Scientist: This site on a gammaproteobacterial DUF7661 domain-containing protein mixes charged side chains with exposed hydrophobic ones. How does an antibody Fv satisfy both?

The target: MTDNTSVRLDVFGRRITVVQGSDRWQAYYTSGDGKRRPVDGLVIPANRSEAEMIRYVADICHEWASPSHSEVVVLSESGPREEH

The starting Fv: VH: EVQLVESGGGLVQPGGSLRLSCATSGFDFSRGSMSWVRQPPGKALEWLGFITPELEGSTTEYSASVKGRFSISRDNSQSILYLQMNTLRAEDSATYYCARNSIGNKSFKYWGQGTSVTVSS VL: DIVMTQSPSSLAVSAGEKVTMSCKSSQSLLHDENEFNWLAWYQQKPGQSPKLLIYWASDRASGVPDRFTGSGSGTDFTLTINGVQAEDLAVYYCKQSYNGQTFGGGTKLELK

The predicted pose of the binder on its target:
């Protein structure tokens, strides 16, 4: 309930953290300085599973892709929600 | 094909008001962040502000030079971006461009052709 | 406020030459963990709207010829045109988007 799912992604070479909220997944550029910078225009519907969210991110951010950075890769495990 | 077409420019007296329009087509306007940028004759480009998509709350941010005098709005049903300019000054004379923000990098891939505003007595 | 300084203000070249131009910011534009910079380059030909060339300091926008290369990090950035063509004659602007958005003053590229 209070354990928000947070997933670190490598999105075609860019490190992004997505956090599941009540209205949507919120995407931020991963940062070590505590400063949150949202990924402008990356609007992810709340009712996406983690796998669906990753595919959505890949689709929206497809112009970021390059031959050396052709995939979206999970860098950290999402925190488990309460066991179902 | 993406198109952005500004209109509404013209001659206006200092202290006056003017509303610019940016008609768009060829993309899903409701999902794009949009910016206004101006360029005085013979001078550099100046970003004025932007407005986020509806799902991000249609929030706005303005440069210090225009904050409090200009406001940005959007009509998603007609795919039109607006710039309301109030309390105009001579230094607001410029060509005004609308631009679509690219996803995530705040760059402007698509620009209109511009509309000219002249503020003089 | 972040100040963007471009140099030189103008330069003249012959077709086929390699050109470099500088853009310096008063603060670092580096996103610390992602190792990209909040810096873009735009081309504006006479009488035309600006055109995006480079974003994140070094990523070429789609449709931009590979003779255009962006480089640099932090506070010092360079746009390189490798083999200038007649259609490249324009004013080039850098822009930061780290905090607000600020264009540089431009570098005008002219034909000798």
């Amino acid at each position: 309930m209070t354990d928000n799912t947070s997933v670190r992604l490598d999105v075609f070479g860019r490190r992004i953290t997505v956090v599941q909220g009540s209205d949507r997944w919120q995407a931020y550029y991963t940062s070590g300085d505590g400063k949150r910078r949202p990924v402008d225009g990356l609007v992810i519907p709340a009712n996406r599973s983690e796998a669906e969210m990753i595919r959505y991110v890949a689709d929206i951010c497809h112009e970021w892709a390059s031959p050396s950075h052709s995939e979206v890769v999970v860098l950290s495990e999402s925190g488990p929600r309460e066991e179902h | 094909e993406v198109q952005l077409v500004e209109s509404g420019g013209g001659l206006v007296q200092p202290g006056g008001s003017l509303r610019l329009s940016c008609a768009t087509s060829g993309f899903d306007f409701s999902r794009g962040s949009m910016s206004w940028v101006r360029q005085p004759p013979g001078k550099a480009l100046e970003w004025l502000g932007f407005i986020t998509p509806e799902l991000e709350g249609s929030t706005t941010e303005y440069s210090a030079s225009v904050k409090g005098r200009f406001s940005i709005s959007r009509d998603n049903s007609q795919s039109i971006l607006y710039l309301q300019m109030n309390t105009l000054r001579a230094e607001d004379s410029a060509t005004y461009y609308c631009a679509r923000n690219s996803i995530g990098n705040k760059s402007f891939k698509y620009w209109g052709q511009g509309t000219s505003v002249t503020v003089s007595s | 406020d972040i100040v963007m300084t471009q140099s030189p203000s103008s330069l003249a070249v012959s077709a086929g030459e390699k050109v470099t131009m500088s853009c310096k910011s008063s603060q670092s534009l580096l996103h610390d963990e992602n190792e990209f910079n909040w810096l873009a380059w735009y081309q504006q030909k006479p009488g035309q709207s600006p055109k995006l060339l480079i974003y994140w300091a070094s990523d070429r926008a789609s449709g931009v010829p590979d003779r255009f290369t962006g480089s640099g990090s932090g506070t010092d950035f360079t746009l390189t045109i490798n083999g200038v063509q007649a259609e490249d004659l324009a004013v080039y602007y850098c822009k930061q988007s780290y905090n607000g958005q600020t264009f540089g003053g431009g570098t005008k590229l002219e034909l000798k």

Colleague: We can weigh swaps against the current lead, initially that Fv. Every structure and effect comes from computational prediction, not measurement. H: and L: mark heavy and light chains, each numbered sequentially; unprefixed residues are the target's.

Scientist: In the first trial, would H:E56F with H:G104R tighten or loosen the predicted grip?

Colleague: Loosen it greatly. H:Glu56 in CDR-H2 hydrogen-bonds to the Gly41 backbone, which phenylalanine's side chain cannot do. H:Gly104 in CDR-H3 bonds through its backbone to Tyr29 and Asp40. No reliable pose emerges to show which swap matters.

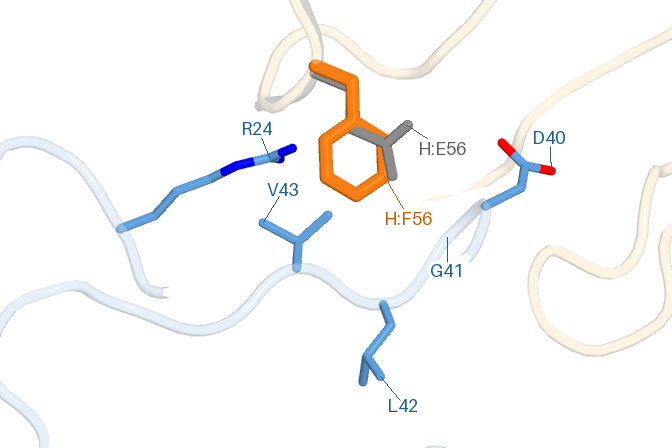
H:E56F on the lead's pose near Gly41 and Val43, with the old side chain gray, the new orange and target residues blue. Here and below, any dashes link polar atoms that lie close in one sampled model; the description keeps to bonds found in a majority of the models.

Scientist: What would you expect H:I103W with H:G104L to do to binding?

Colleague: Probably weaken it sharply. H:Ile103 nestles against Gly41 and Ile60. Two larger neighbors may crowd that spot, though the new placement is uncertain.

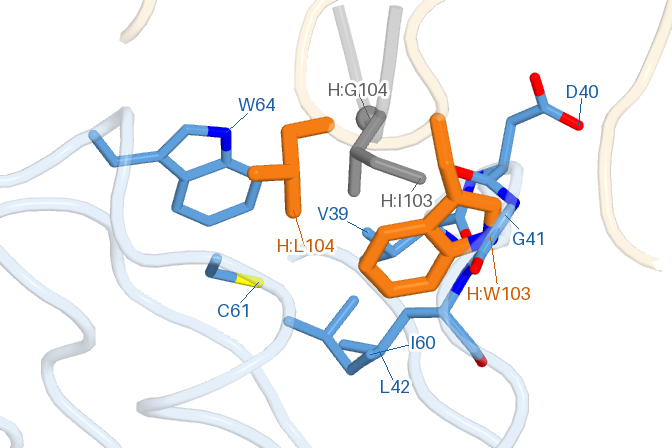
H:I103W and H:G104L on the lead's pose, near Gly41, Ile60 and Trp64.

Scientist: Does H:S33L with H:N101T strengthen binding?

Colleague: No, predicted binding gets weaker. H:Ser33 in CDR-H1 hydrogen-bonds to Asp40, which H:Asn101 only grazes. Leucine lacks that hydroxyl, but the pose is too doubtful to assign blame.

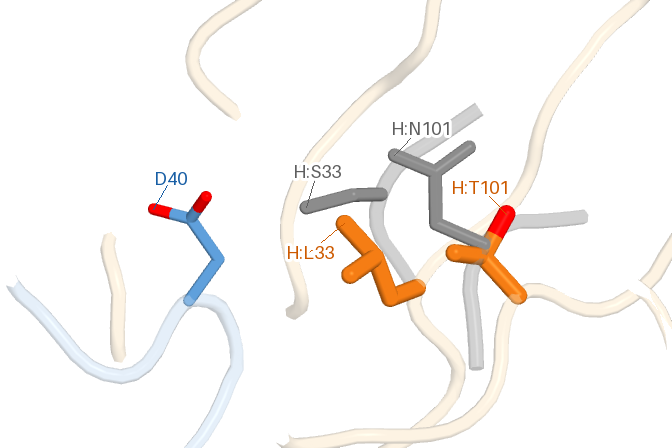
H:S33L and H:N101T beside Asp40.

Scientist: Does H:E56Y with L:D59E improve binding, or is it a liability?

Colleague: It's a large predicted liability, with no trustworthy pose. Tyrosine removes a negative charge near Asp40 but adds bulk. Glutamate keeps the charge of L:Asp59 in CDR-L2, yet its length might misalign the Arg14 salt bridge.

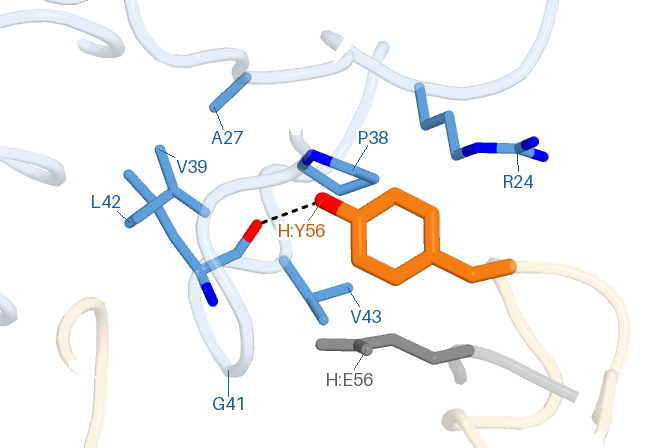
H:E56Y near Arg24, Gly41 and Val43.

Scientist: Would L:D32E with L:N34L tighten or loosen the grip?

Colleague: Loosen it considerably, as modelled, leaving the placement unresolved. In CDR-L1, position 32 stays negative beside Asp33, while leucine cannot reproduce L:Asn34's hydrogen bonds to the Arg15 and Thr30 backbones.

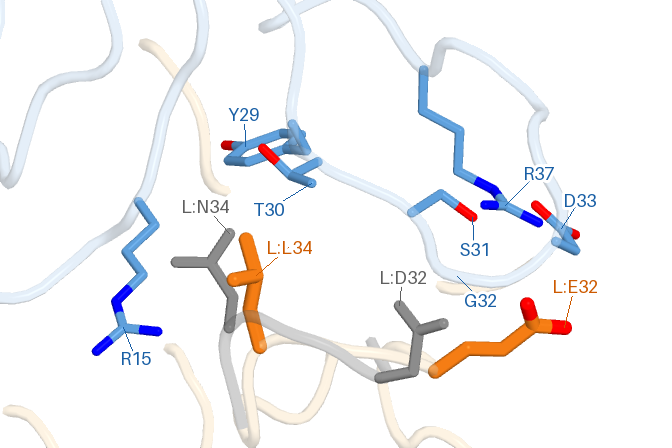
L:D32E and L:N34L near Arg15, Thr30 and Asp33.

Scientist: What do you expect from H:F50W with H:G104F?

Colleague: Probably much weaker binding, without a dependable pose. H:Phe50 has no lasting target contact. Phenylalanine at 104 may disturb a backbone conformation that glycine allows.

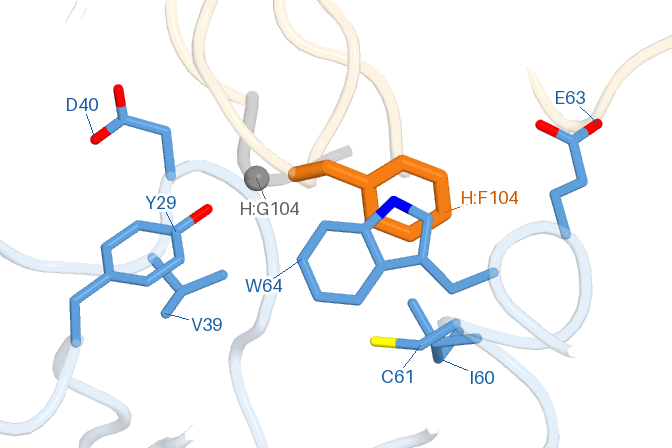
H:G104F near Tyr29, Asp40 and Trp64.

Scientist: Does H:S33K with L:N34W strengthen binding?

Colleague: No, computed binding gets far weaker. Lysine could in principle pair with Asp40, but both swaps replace small hydrogen-bonding groups with bulky ones, and no convincing arrangement appears.

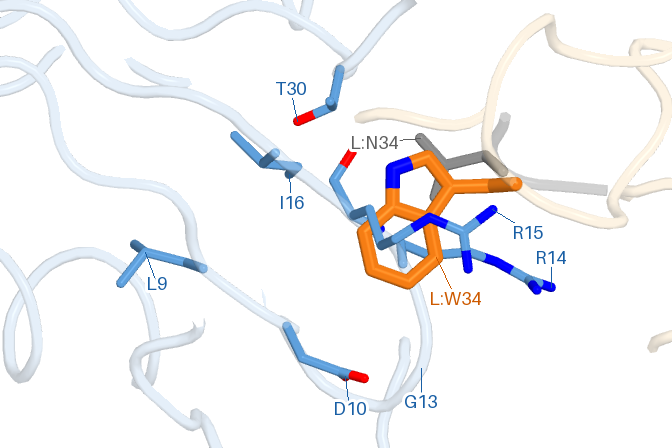
L:N34W on the lead's pose, near Arg14, Arg15 and Thr30.

Scientist: Is L:N34S with L:Y98L an improvement or a liability?

Colleague: A major predicted liability, with an uncertain pose. Serine may be too short for asparagine's bonds, and CDR-L3 loses the ring that L:Tyr98 lays against Arg37.

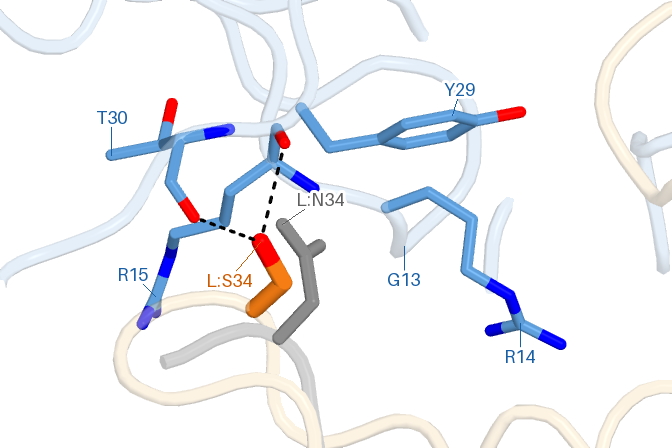
L:N34S near Arg15 and Thr30.

Scientist: Would L:H31L with L:W38F tighten or loosen the grip?

Colleague: Tighten it, the prediction says, making this the current lead. Both CDR-L1 residues still rest on Tyr29, and L:Phe38 keeps Arg37. Histidine's bond to the Thr30 backbone disappears, as does H:Ser33's to Asp40, while H:Lys106 now meets Asp40. Less polar side chains may suit Tyr29's ring, though neither swap earns sole credit.

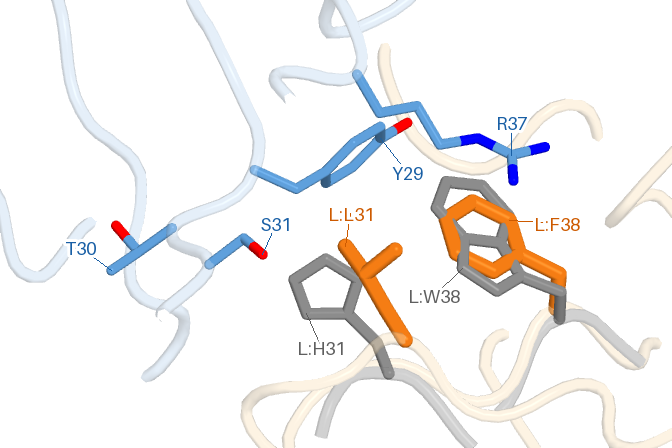
L:H31L and L:W38F near Tyr29, Thr30 and Arg37.

Scientist: What would you expect of H:S102D with H:G104R?

Colleague: Probably a steep fall in affinity. Arginine gains a Glu63 salt bridge and packs against Ile60, Cys61 and Trp64, but the backbone bond to Asp40 goes, along with H:Lys106's contact there. H:Asp102 loses serine's faint touch on Asp40. The new contacts apparently cannot compensate.

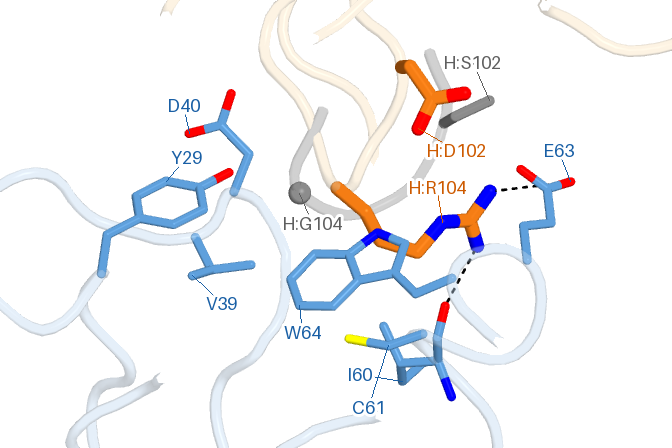
H:S102D and H:G104R near Asp40, Glu63 and Trp64.

Scientist: Does H:I103P with L:D32S strengthen binding?

Colleague: Yes, it strengthens predicted binding, and both join the current lead. Proline gives up Gly41 but keeps Ile60 and the backbone bond to Trp64, perhaps stiffening the loop. Serine removes a negative charge beside Asp33. H:Arg31 also gains Asp59 and Ile60, and H:Ser102 bonds to Glu63.

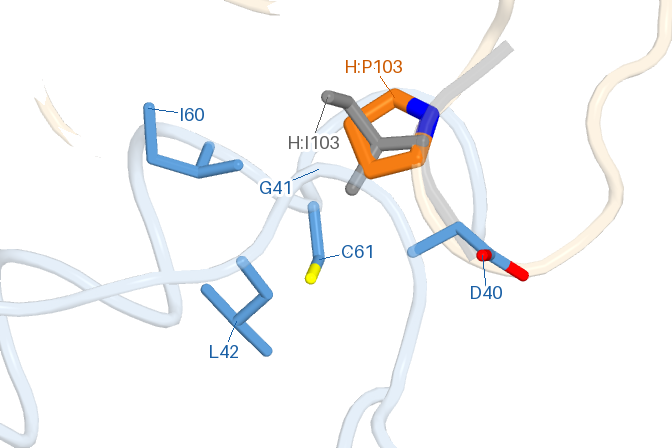
H:I103P near Gly41 and Ile60.

Scientist: Does H:S102T with L:E35Q help or hurt?

Colleague: It's a severe predicted liability. Position 102 loses its Glu63 hydrogen bond, and L:Gln35 merely brushes Arg14, where glutamate's backbone bonded. Salt bridges from H:Arg31 to Asp59 and H:Arg100 to Glu63 vanish too, although H:Lys109 picks up Glu63.

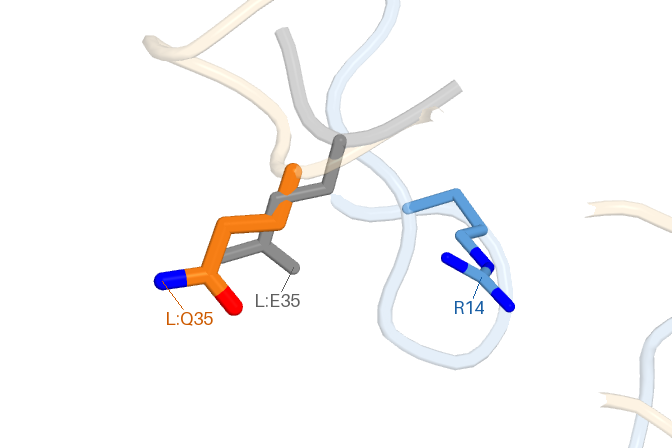
L:E35Q beside Arg14.

Scientist: Would H:P103L with L:F36E tighten or loosen the grip?

Colleague: Loosen it markedly, by prediction. Leucine touches more residues but drops the backbone bond to Trp64. L:Glu36 gains an Arg14 salt bridge at the expense of phenylalanine's packing on Arg14 and Tyr29. Charge may be a poor substitute for that ring.

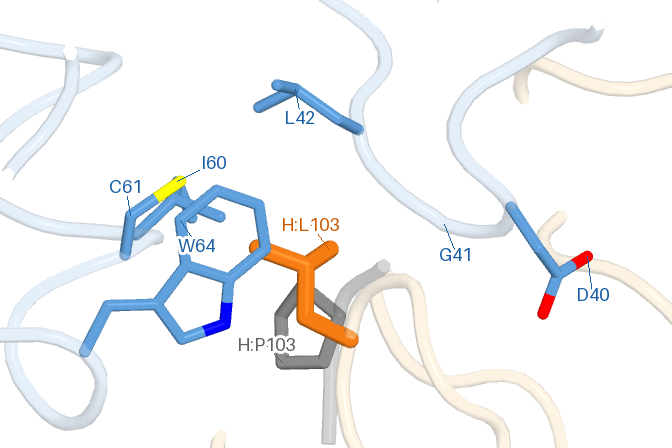
H:P103L near Leu42, Ile60 and Trp64.

Scientist: What do you expect H:E56D with L:L31F to do to binding?

Colleague: Probably next to nothing, so the current lead stands. Aspartate trades the Gly41 bond for an Arg24 salt bridge, keeping Val43. Phenylalanine retains Tyr29 and Arg37 and reaches Ser31, Lys35 and Arg36. Both may be tolerated, or their effects may cancel.

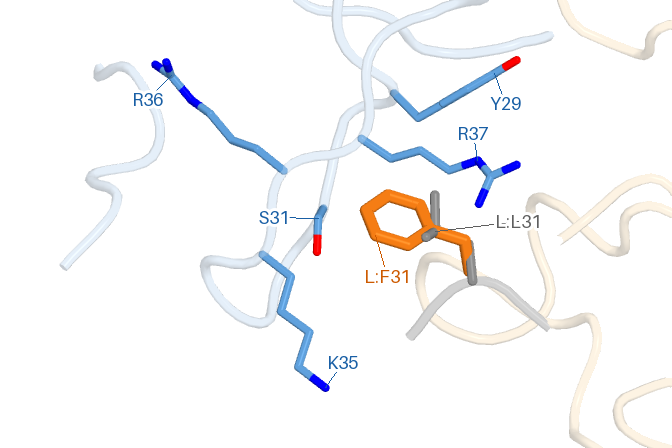
L:L31F near Tyr29, Lys35 and Arg37.

Scientist: Does H:S102W with L:E33M strengthen binding?

Colleague: No, modelled binding gets much weaker. Tryptophan still bonds to Glu63 and now leans on it, but H:Arg100 loses its salt bridge there, perhaps through crowding. Methionine shifts position 33's contact from Gly32 to Ser31.

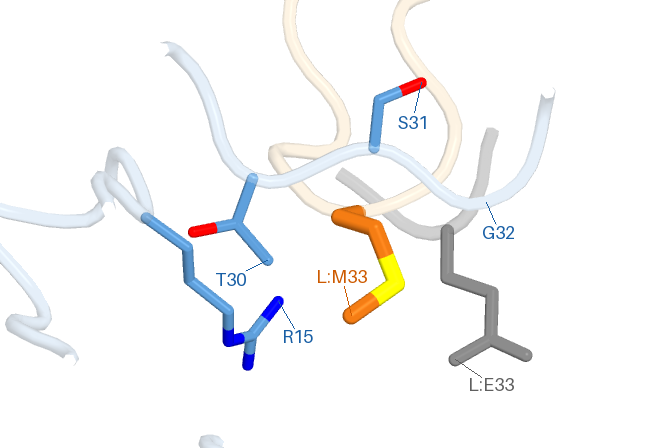
L:E33M near Ser31 and Gly32, with the old binder laid onto the new pose.

Scientist: Is L:F38L with L:Y98V a gain or a liability?

Colleague: A substantial predicted liability. Phenylalanine's packing against Tyr29 and Arg37 disappears, along with position 98's backbone bond to Arg37. The smaller side chains may leave this patch unsupported.

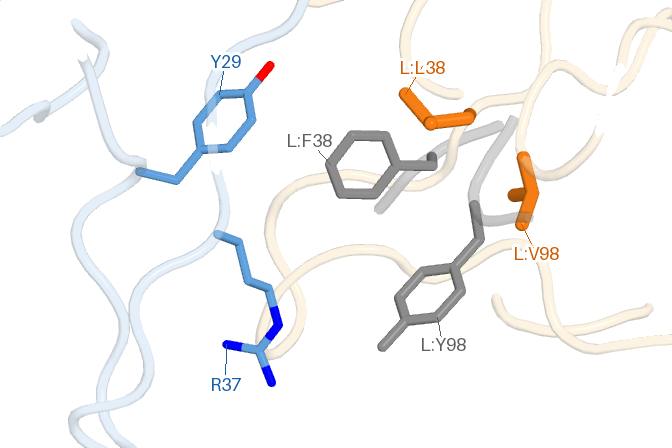
L:F38L and L:Y98V near Tyr29 and Arg37.

Scientist: Would H:P103I with L:F38W tighten or loosen the grip?

Colleague: Loosen it greatly, as computed. Both restore starting residues. Isoleucine regains Gly41, but tryptophan misses Arg37, and the H:Arg31 and H:Arg100 salt bridges break. That suggests proline, phenylalanine or both help seat the interface.

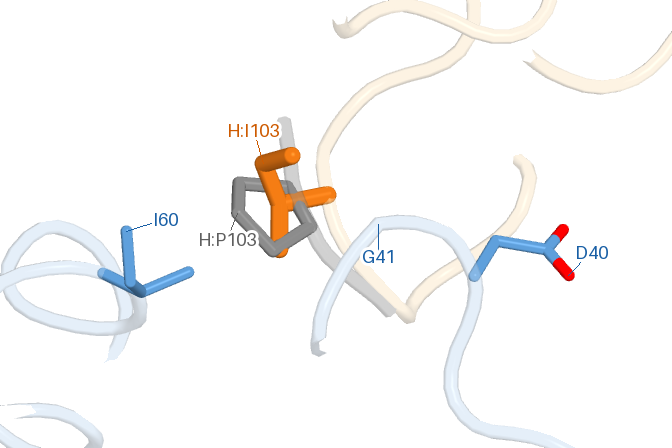
H:P103I near Gly41 and Ile60.

Scientist: What would you expect from H:L55G with H:K109E?

Colleague: Probably far weaker binding. Glycine keeps the backbone bond to Arg24 but uncovers Val43 and Pro45. Glutamate puts a negative charge where lysine skims Glu63, which may repel it, and H:Ser102's bond there is lost.

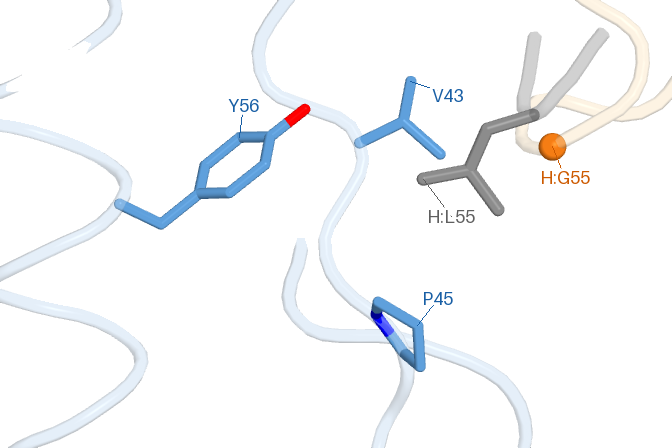
H:L55G near Val43 and Pro45.

Scientist: Which design comes out best overall?

Colleague: The one carrying H:I103P, L:H31L, L:D32S and L:W38F. It is predicted to bind far better than the start, with moderate confidence in its interface.

Its sequence: VH: EVQLVESGGGLVQPGGSLRLSCATSGFDFSRGSMSWVRQPPGKALEWLGFITPELEGSTTEYSASVKGRFSISRDNSQSILYLQMNTLRAEDSATYYCARNSPGNKSFKYWGQGTSVTVSS VL: DIVMTQSPSSLAVSAGEKVTMSCKSSQSLLLSENEFNFLAWYQQKPGQSPKLLIYWASDRASGVPDRFTGSGSGTDFTLTINGVQAEDLAVYYCKQSYNGQTFGGGTKLELK

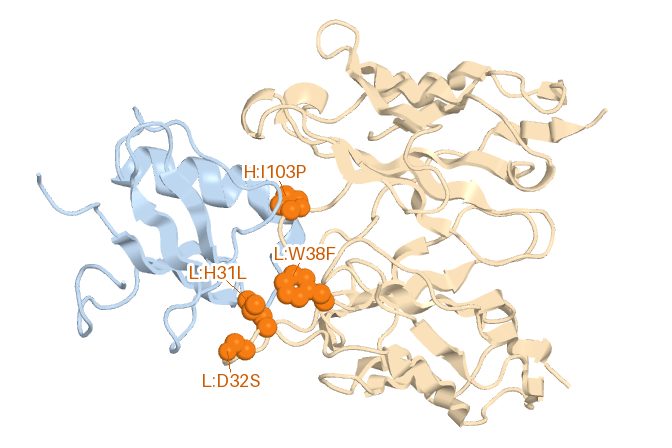
The final complex, with the target pale blue, the binder pale orange and changed side chains as orange spheres.

Scientist: So what does this target want?

Colleague: With swaps always paired, single preferences are inferences. The predictions favor a compact CDR-H3: H:Pro103 against Ile60, and H:Gly104 bonding to Tyr29 and Asp40. Around it, H:Arg31 pairs with Asp59, H:Lys106 with Asp40, and H:Arg100 and H:Ser102 with Glu63. H:Leu55 covers Val43 and Pro45, beside an acidic position 56.

On the light chain, they favor leucine or phenylalanine at 31 and rings at 36, 38 and 98 around Tyr29, Arg14 and Arg37. L:Trp56 spans Arg14 and Trp64, L:Asp59 pairs with Arg14, L:Asn34 bonds to the Thr30 backbone, and a neutral position 32 faces Asp33. They argue against adding bulk at H:Ser102 through H:Gly104, replacing L:Asn34, or trading aromatic packing and backbone hydrogen bonds for extra contacts.